# Fitting a minibinder to a PerC family regulator

The starting design is a 64-residue minibinder that lays two helices against a PerC family transcriptional regulator from Enterobacteriaceae.

Target sequence: MNIKNKILTFLSDHEYAITAEIAECYPEYRATSVQREALKLHADGILGRFKHEDHGVYAYYLIEKGAPSCAAPVIYISSLVSEDEAATLAEQAEELQQAGKYQRAATLWLKAFDTSSDENARKSFLKKRQQCLASSRYLRATQKGSEEWFLAGRFAGGAL

Starting binder: STIDELYDMASDYFDRIEELARSGGISGKEFLKYWNMHEDFMELLLALDADDDDDDDDRRFRRR

The two are predicted to dock like this:
């Protein structure tokens, strides 16, 4: 069947989409052919578009349905966009790790691992998680010793 | 036509970019940047193709 009908069908079921999302749904077509056809439909006045806030990519919609009110991304492209999400999670995990919040950092490293499909990135994220868990165990052992000292010693904590 | 040839070449090039993205050679963010640039280029080609098809009586300078 033709690409035009596939694009129109996809946009009938969604308020808007970027053409990369549409191309992912129909892997039997060349991604650039989907992109080209969407551009033709826009030039013919069948599709409207607006610049999506993320990365300045155009999002397309059926003009007959009217311009959507939502600016947020509707659908992430699973394999390609998931690596961006993983990188954001890893950046956040690194900030928490540098702040000494090792349990929270370990949680985000695991989430980055679960989100990524890149084998090298996944190995790196697991390594970072293990480092955080080790640091957390050391810190907790130090605090327990400090807490025992605190409880056994003259912490005038009633006055604090 | 020359514009069709440019489209085919750009599409072949972009197929390589897509493979890089799927294999992890570039990030999804980088891929979307290339997607956006390629979209702008395709739009230019479509505009040029429409202009060429409307009135092509000036072929005399292309006679070489």
């Amino acid at each position: 069947m033709n690409i035009k009908n596939k694009i129109l069908t996809f946009l009938s079921d969604h308020e808007y989409a970027i053409t990369a999302e549409i191309a992912e749904c129909y892997p039997e077509y060349r991604a650039t052919s989907v992109q080209r056809e969407a551009l033709k439909l826009h030039a013919d006045g069948i599709l409207g578009r607006f610049k999506h806030e993320d990365h300045g990519v155009y999002a397309y919609y059926l003009i007959e349905k009217g311009a959507p009110s939502c600016a947020a991304p509707v659908i992430y492209i699973s394999s390609l966009v998931s690596e961006d999400e993983a990188a954001t999670l890893a950046e956040q995990a690194e900030e928490l790790q540098q702040a000494g919040k090792y349990q929270r950092a370990a949680t985000l490293w695991l989430k980055a691992f679960d989100t990524s499909s890149d084998e090298n990135a996944r190995k790196s994220f697991l390594k970072k998680r293990q480092q955080c868990l080790a640091s957390s165990r050391y810190l907790r052992a130090t605090q327990k010793g400090s807490e025992e000292w605190f409880l056994a010693g003259r912490f005038a904590g009633g006055a604090l | 036509s020359t514009i069709d040839e440019l489209y085919d070449m750009a599409s072949d090039y972009f197929d390589r970019i897509e493979e890089l993205a799927r294999s992890g050679g570039i990030s999804g963010k980088e891929f979307l940047k290339y997607w956006n640039m390629h979209e702008d280029f395709m739009e230019l080609l479509l505009a040029l193709d429409a202009d060429d098809d409307d009135d092509d009586d000036d072929r005399r300078f292309r006679r070489r």

The binder's first helix reaches the target's Arg30, Thr32 and Arg36. Its second makes most of the contacts, running from the target's His55 past Thr19 and Gln35 to Leu39 and Arg49. Every structure and outcome here is computed, with nothing measured at the bench. Each variant adds mutations to the working design, the best one so far, and is compared with it.

## The middle of the interface

What does p.Tyr7Phe/p.Glu39Asp do? It is predicted to be strongly deleterious, leaving no reliable pose. Tyr7, in the first helix, rests on target Arg36, while Glu39, in the second, lies against target Gln35, Leu39 and Tyr58 and hydrogen-bonds to Tyr60. Aspartate keeps the charge but may lack the reach, although the lost tyrosine hydroxyl could also matter.

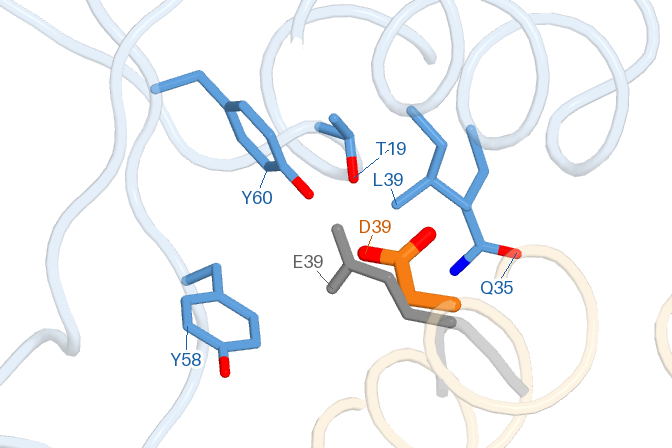
p.Glu39Asp overlaid on the earlier pose near target Gln35, Leu39 and Tyr60, with the old side chain gray, the new one orange and target residues blue. Only one of the repeated predictions is pictured each time, with dashes for its possible hydrogen bonds; some don't hold up in repeat predictions, and the text doesn't count them.

How does p.Asn36Gln/p.Met42Leu fare? This pair is predicted to be beneficial and becomes the working design. Both original second-helix residues only graze the target. The longer Gln36 lies against target Val57 and hydrogen-bonds to the backbone of Tyr58, while Leu42 settles on target Thr32, Gln35 and Arg36. Extra reach and a snugger hydrophobic fit may both contribute.

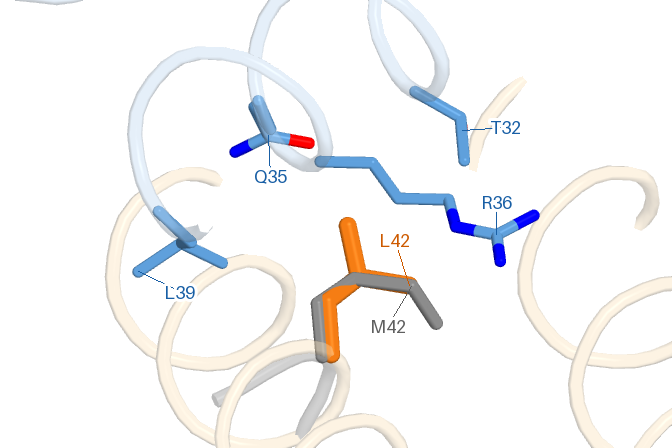
p.Met42Leu beside target Thr32, Gln35, Arg36 and Leu39.

## Along the second helix

What about p.Leu32Val/p.Leu46Phe? The prediction is strongly deleterious, and no dependable pose emerges. The leucines sit toward opposite ends of the second helix, Leu32 against target His55 and Ile77, and Leu46 against target Leu39 and Lys40. Valine is shorter and less comfortable in a helix, while phenylalanine may be too bulky.

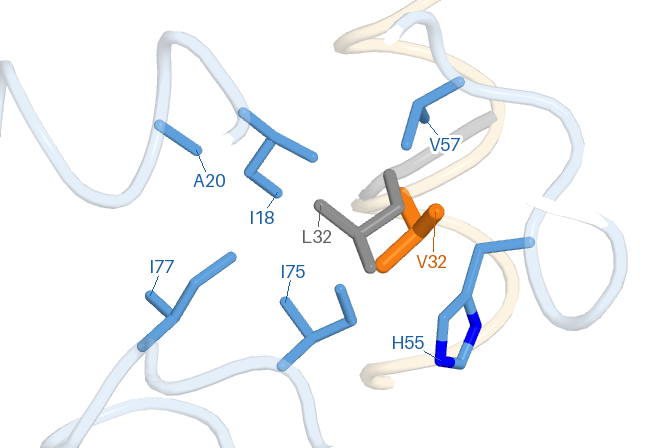
p.Leu32Val overlaid on the earlier pose near target His55, Val57 and Ile77.

Where does p.Trp35Ser/p.Glu43Ala lead? It is predicted to be highly deleterious, with no convincing placement of the binder. Trp35 covers target Ala20, Ala23, Ala31 and Gln35 and hydrogen-bonds to Thr19. Two turns along, Glu43 rests on target Leu39 and forms a salt bridge with Arg49. The small replacements give up a ring and a charge, and either loss could be responsible.

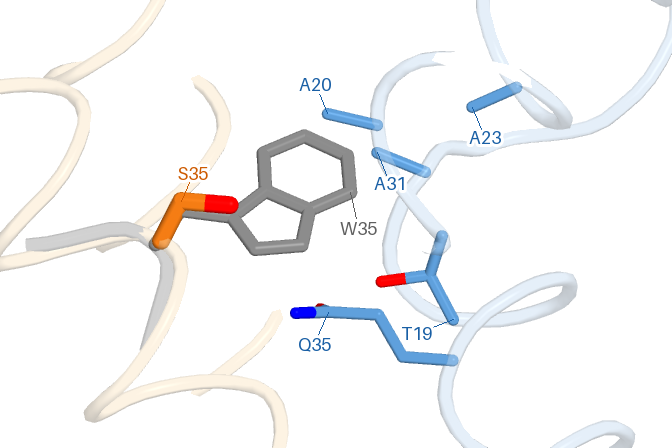
p.Trp35Ser overlaid on the earlier pose near target Thr19, Ala20 and Gln35.

## Charged and polar contacts

What follows from p.Asp15Gln/p.Glu43Thr? The predicted effect is severely deleterious, and the pose becomes uncertain. Asp15, in the first helix, pairs with target Arg30, much as Glu43 does with target Arg49. Glutamine and threonine can hydrogen-bond, but neither offers the negative charge these arginines probably favor.

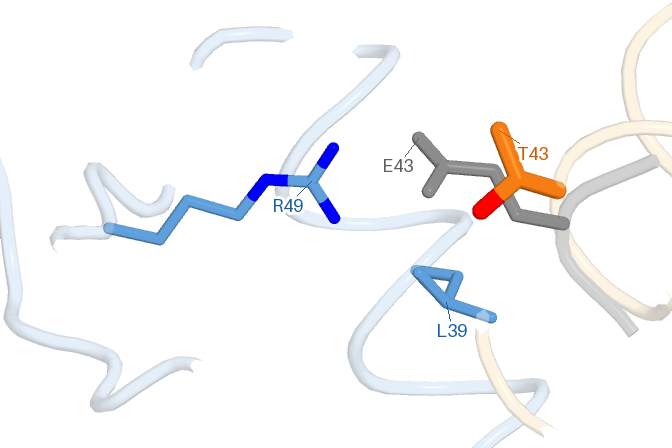
p.Glu43Thr beside target Leu39 and Arg49.

How does p.Lys29Met/p.Glu39Asp compare? It is predicted to be deleterious. The binder shifts, and early in its second helix Met29 meets target His55, whereas lysine only brushed Asp84. Asp39 keeps its contacts with target Leu39 and Tyr60 but loses glutamate's hydrogen bonds to Thr19 and Gln35. Both variants carrying this aspartate fall behind, suggesting that length matters.

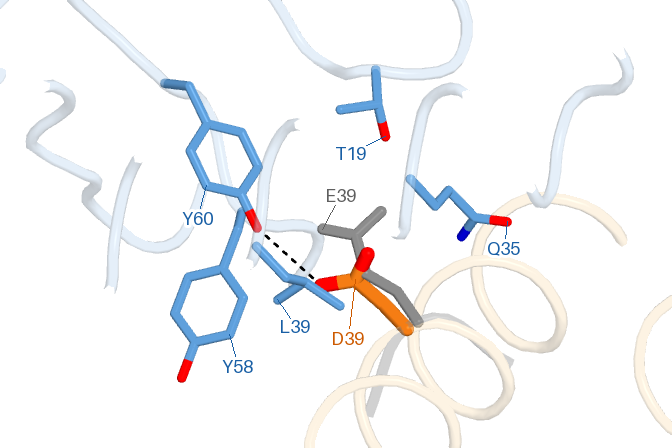
p.Glu39Asp among target Thr19, Gln35, Leu39, Tyr58 and Tyr60.

## Around the target's central helix

What happens with p.Tyr7Leu/p.Leu42Phe? A strongly deleterious effect is predicted. Leu7 stays against target Arg36 and adds a hydrogen bond to it through its own backbone. Phe42 also touches that arginine, but trades leucine's contacts with target Thr32 and Gln35 for Leu39 and Lys40. The binder moves, perhaps to accommodate the ring, though the contacts alone do not explain so large a drop.

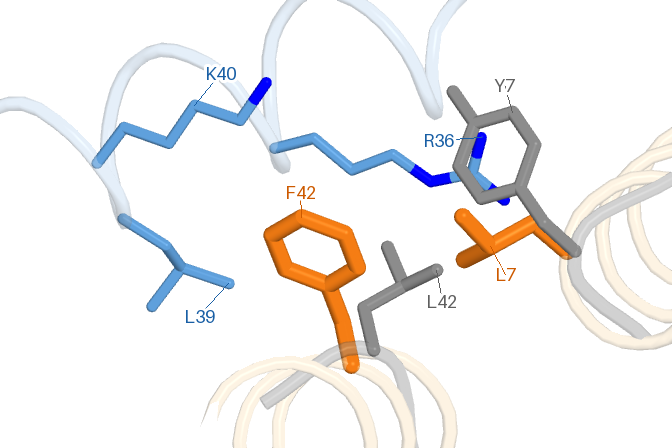
p.Leu42Phe and p.Tyr7Leu near target Arg36, Leu39 and Lys40, with the old binder overlaid on the new pose.

And p.Asp15Trp/p.Glu39Phe? This variant is predicted to be highly deleterious and has no trustworthy pose. Tryptophan cannot reproduce Asp15's salt bridge with target Arg30, and phenylalanine cannot make Glu39's hydrogen bonds to target Thr19, Gln35 and Tyr60. Large rings seem poor substitutes for these acids.

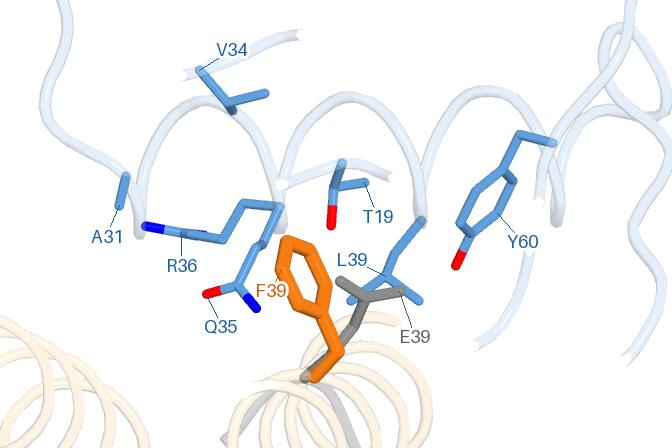
p.Glu39Phe overlaid on the earlier pose near target Thr19, Gln35, Leu39 and Tyr60.

What is the effect of p.Tyr7Phe/p.Glu43Asp? It is predicted to be deleterious. Phe7 stays on target Arg36 and also touches Thr32. Asp43 preserves the salt bridge with target Arg49 but no longer lies against Leu39, and as the binder shifts, its Leu32 leaves target His55. The retained charge may explain why a pose survives, with glutamate's longer chain providing a better fit.

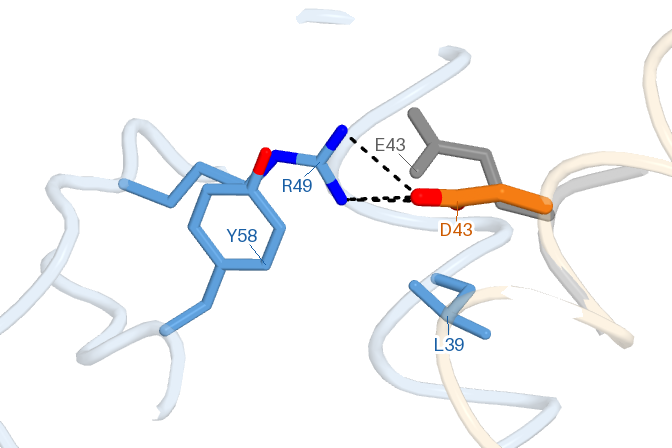
p.Glu43Asp near target Leu39, Arg49 and Tyr58, with the old binder overlaid on the new pose.

## The second helix and its neighbors

What comes of p.Phe31Glu/p.Glu43Tyr? The pair is predicted to be severely deleterious, with no clear docking arrangement. Phe31, early in the second helix, rests on target Leu80, so glutamate brings a charge to a hydrophobic contact. Tyr43 meanwhile removes the acid facing target Arg49. Either mismatch might be enough.

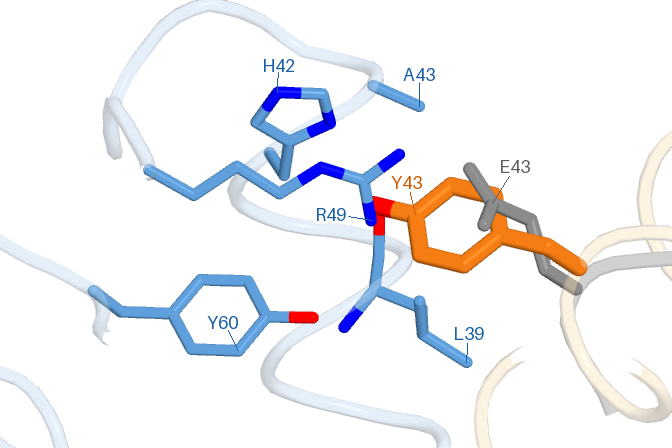
p.Glu43Tyr overlaid on the earlier pose near target Leu39, Arg49 and Tyr60.

How does p.Ser11Gly/p.Trp35His turn out? It is predicted to be beneficial, and both mutations carry forward. In the first helix, Ser11's hydrogen bond to target Thr32 gives way to one from the glycine backbone to target Arg30. His35 covers less surface than tryptophan, but hydrogen-bonds to target Thr19, Gln35 and the backbone of Ala20. The smaller residues may let the binder reseat more comfortably, and its Gln36 now lies against target Tyr58.

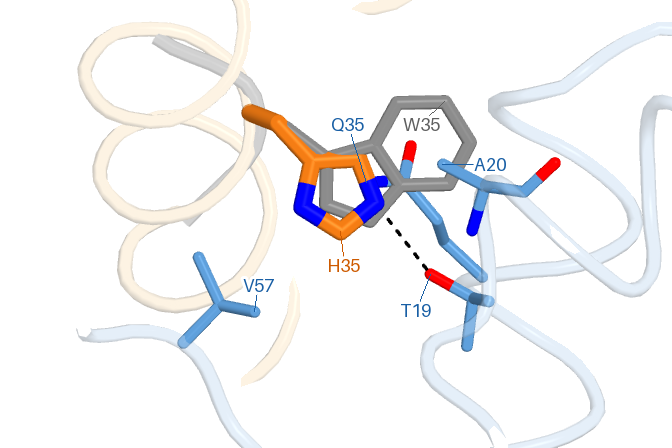
p.Trp35His near target Thr19, Ala20 and Gln35, with the old binder overlaid on the new pose.

## The edge near target Val81 and Asp84

What does p.Met9Arg/p.Lys29Arg bring? The change is predicted to be beneficial, giving a new working design. Position 9, in the first helix, has no lasting target contact before or after. Lys29 has none either, but in the shifted pose Arg29 lies against target Val81 and its backbone hydrogen-bonds to target Asp84. This foothold is a plausible cause, although an indirect contribution from Arg9 remains possible.

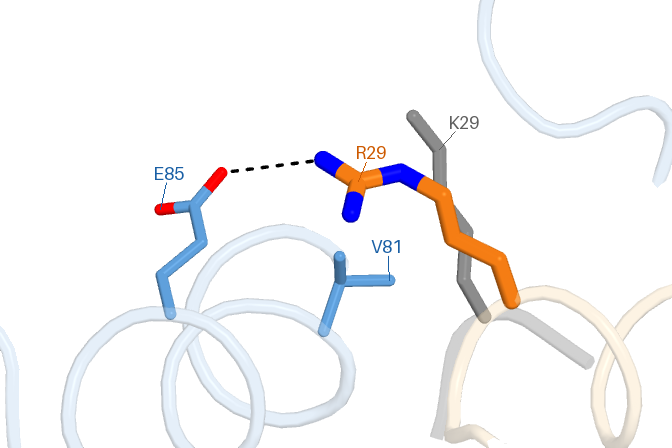
p.Lys29Arg near target Val81 and Glu85, with the old binder overlaid on the new pose.

What about p.Arg29Leu/p.His35Tyr? Here the prediction is deleterious. Leu29 keeps arginine's contacts with target Val81 and Asp84. Tyr35 still hydrogen-bonds to target Thr19 but loses histidine's side-chain bond to Gln35, and the binder's Phe31, Gln36 and Leu42 each lose a packing contact. The larger ring may disturb the fit, or the missing positive charge may matter near the target's acidic residues.

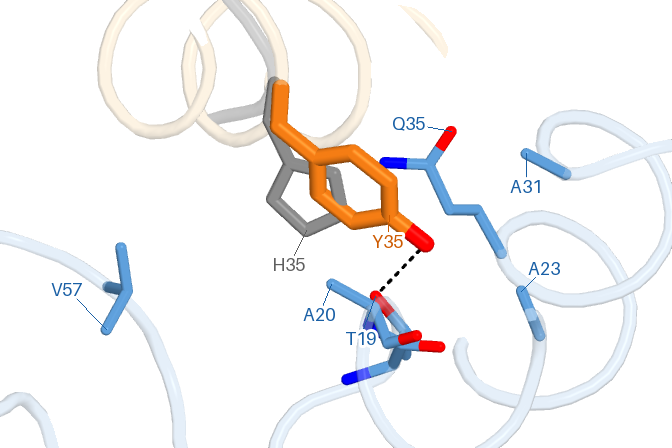
p.His35Tyr beside target Thr19, Ala20 and Gln35.

## From target Arg30 to Arg49

How does p.Gly11Asn/p.Glu43Val perform? It is predicted to be strongly deleterious, and no credible pose remains. Asparagine adds bulk where the Gly11 backbone meets target Arg30, while valine cannot maintain Glu43's salt bridge with target Arg49. Every variant with an uncharged residue at position 43 has lacked a reliable pose, which implicates the charge, though each carries another mutation too.

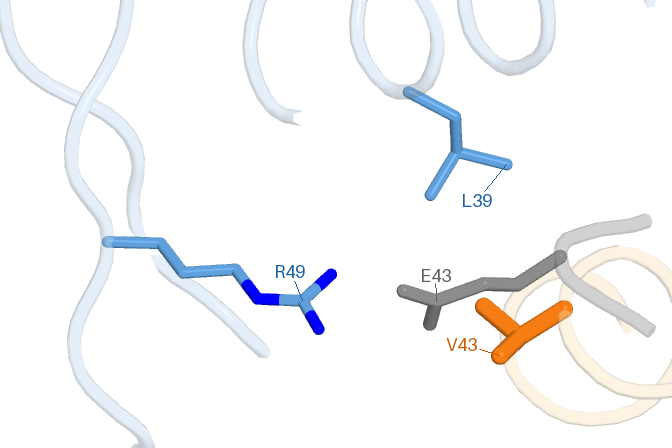
p.Glu43Val overlaid on the earlier pose near target Leu39 and Arg49.

Where does p.His38Asn/p.Leu46Met land? It is predicted to be neutral, so the working design stands. Midway along the second helix, Asn38 keeps histidine's hydrogen bond to target Gln35 but loses contact with Thr32. Met46 rests on target Leu39 and Lys40 just as leucine does. Preserving polar character at one site and hydrophobic character at the other appears sufficient.

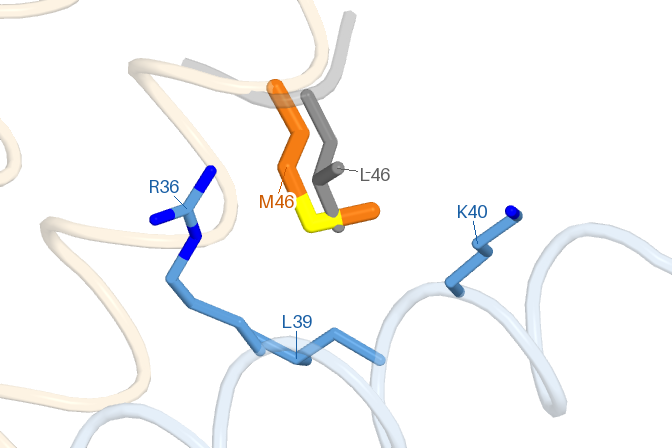
p.Leu46Met beside target Arg36, Leu39 and Lys40.

What does p.Gly11Gln/p.Phe14Asn do? The predicted result is highly deleterious. Gln11 replaces glycine's backbone bond to target Arg30 with a side-chain bond and presses against Arg30 and Thr32. A turn along the first helix, Asn14 only skims target Ala31, where phenylalanine sat firmly. The binder shifts, possibly because of crowding at position 11, lost hydrophobic contact at 14, or both.

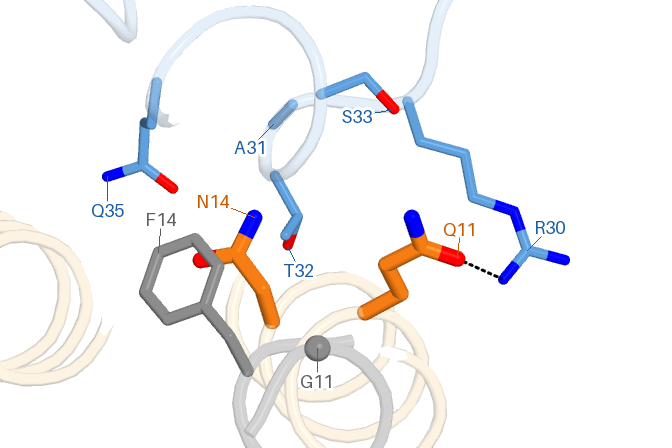
p.Gly11Gln and p.Phe14Asn near target Arg30, Ala31 and Thr32.

## What this target asks of a binder

The best design carries p.Met9Arg/p.Ser11Gly/p.Lys29Arg/p.Trp35His/p.Asn36Gln/p.Met42Leu. It is predicted to be a large improvement on the start, with a confidently modelled interface.

Final binder: STIDELYDRAGDYFDRIEELARSGGISGREFLKYHQMHEDFLELLLALDADDDDDDDDRRFRRR

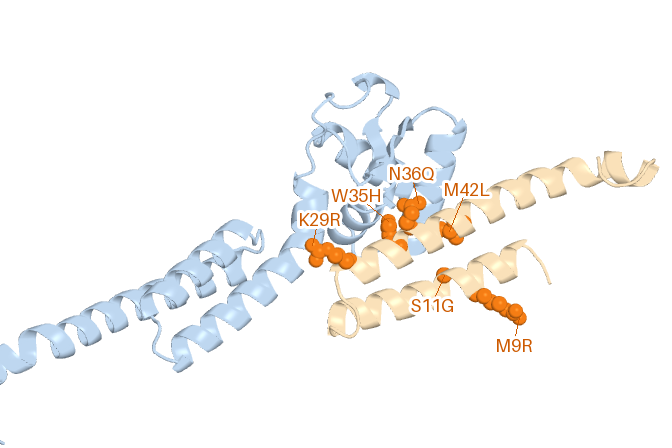
The final complex, with the target pale blue, the binder pale orange and side chains that differ from the start as orange spheres.

Because the mutations come in pairs, individual preferences are inferences. The predictions favor acids at the binder's polar anchors: Glu43 facing target Arg49, Glu39 reaching target Thr19 and Tyr60, and Asp15, alongside the untested Asp12, facing target Arg30. They also favor His35 and Gln36 for hydrogen bonds around target Thr19, Gln35 and Tyr58, a very small residue at position 11, and Arg29 beside target Val81.

Packing is best served in these models by leucines at binder positions 32, 42 and 46 and aromatic rings at 7, 14 and 31. There appears to be room for asparagine at 38 and methionine at 46. The predictions argue against neutralizing the acids at 15, 39 and 43, shortening either glutamate, adding an amide side chain at 11, or placing phenylalanine at 42 or 46.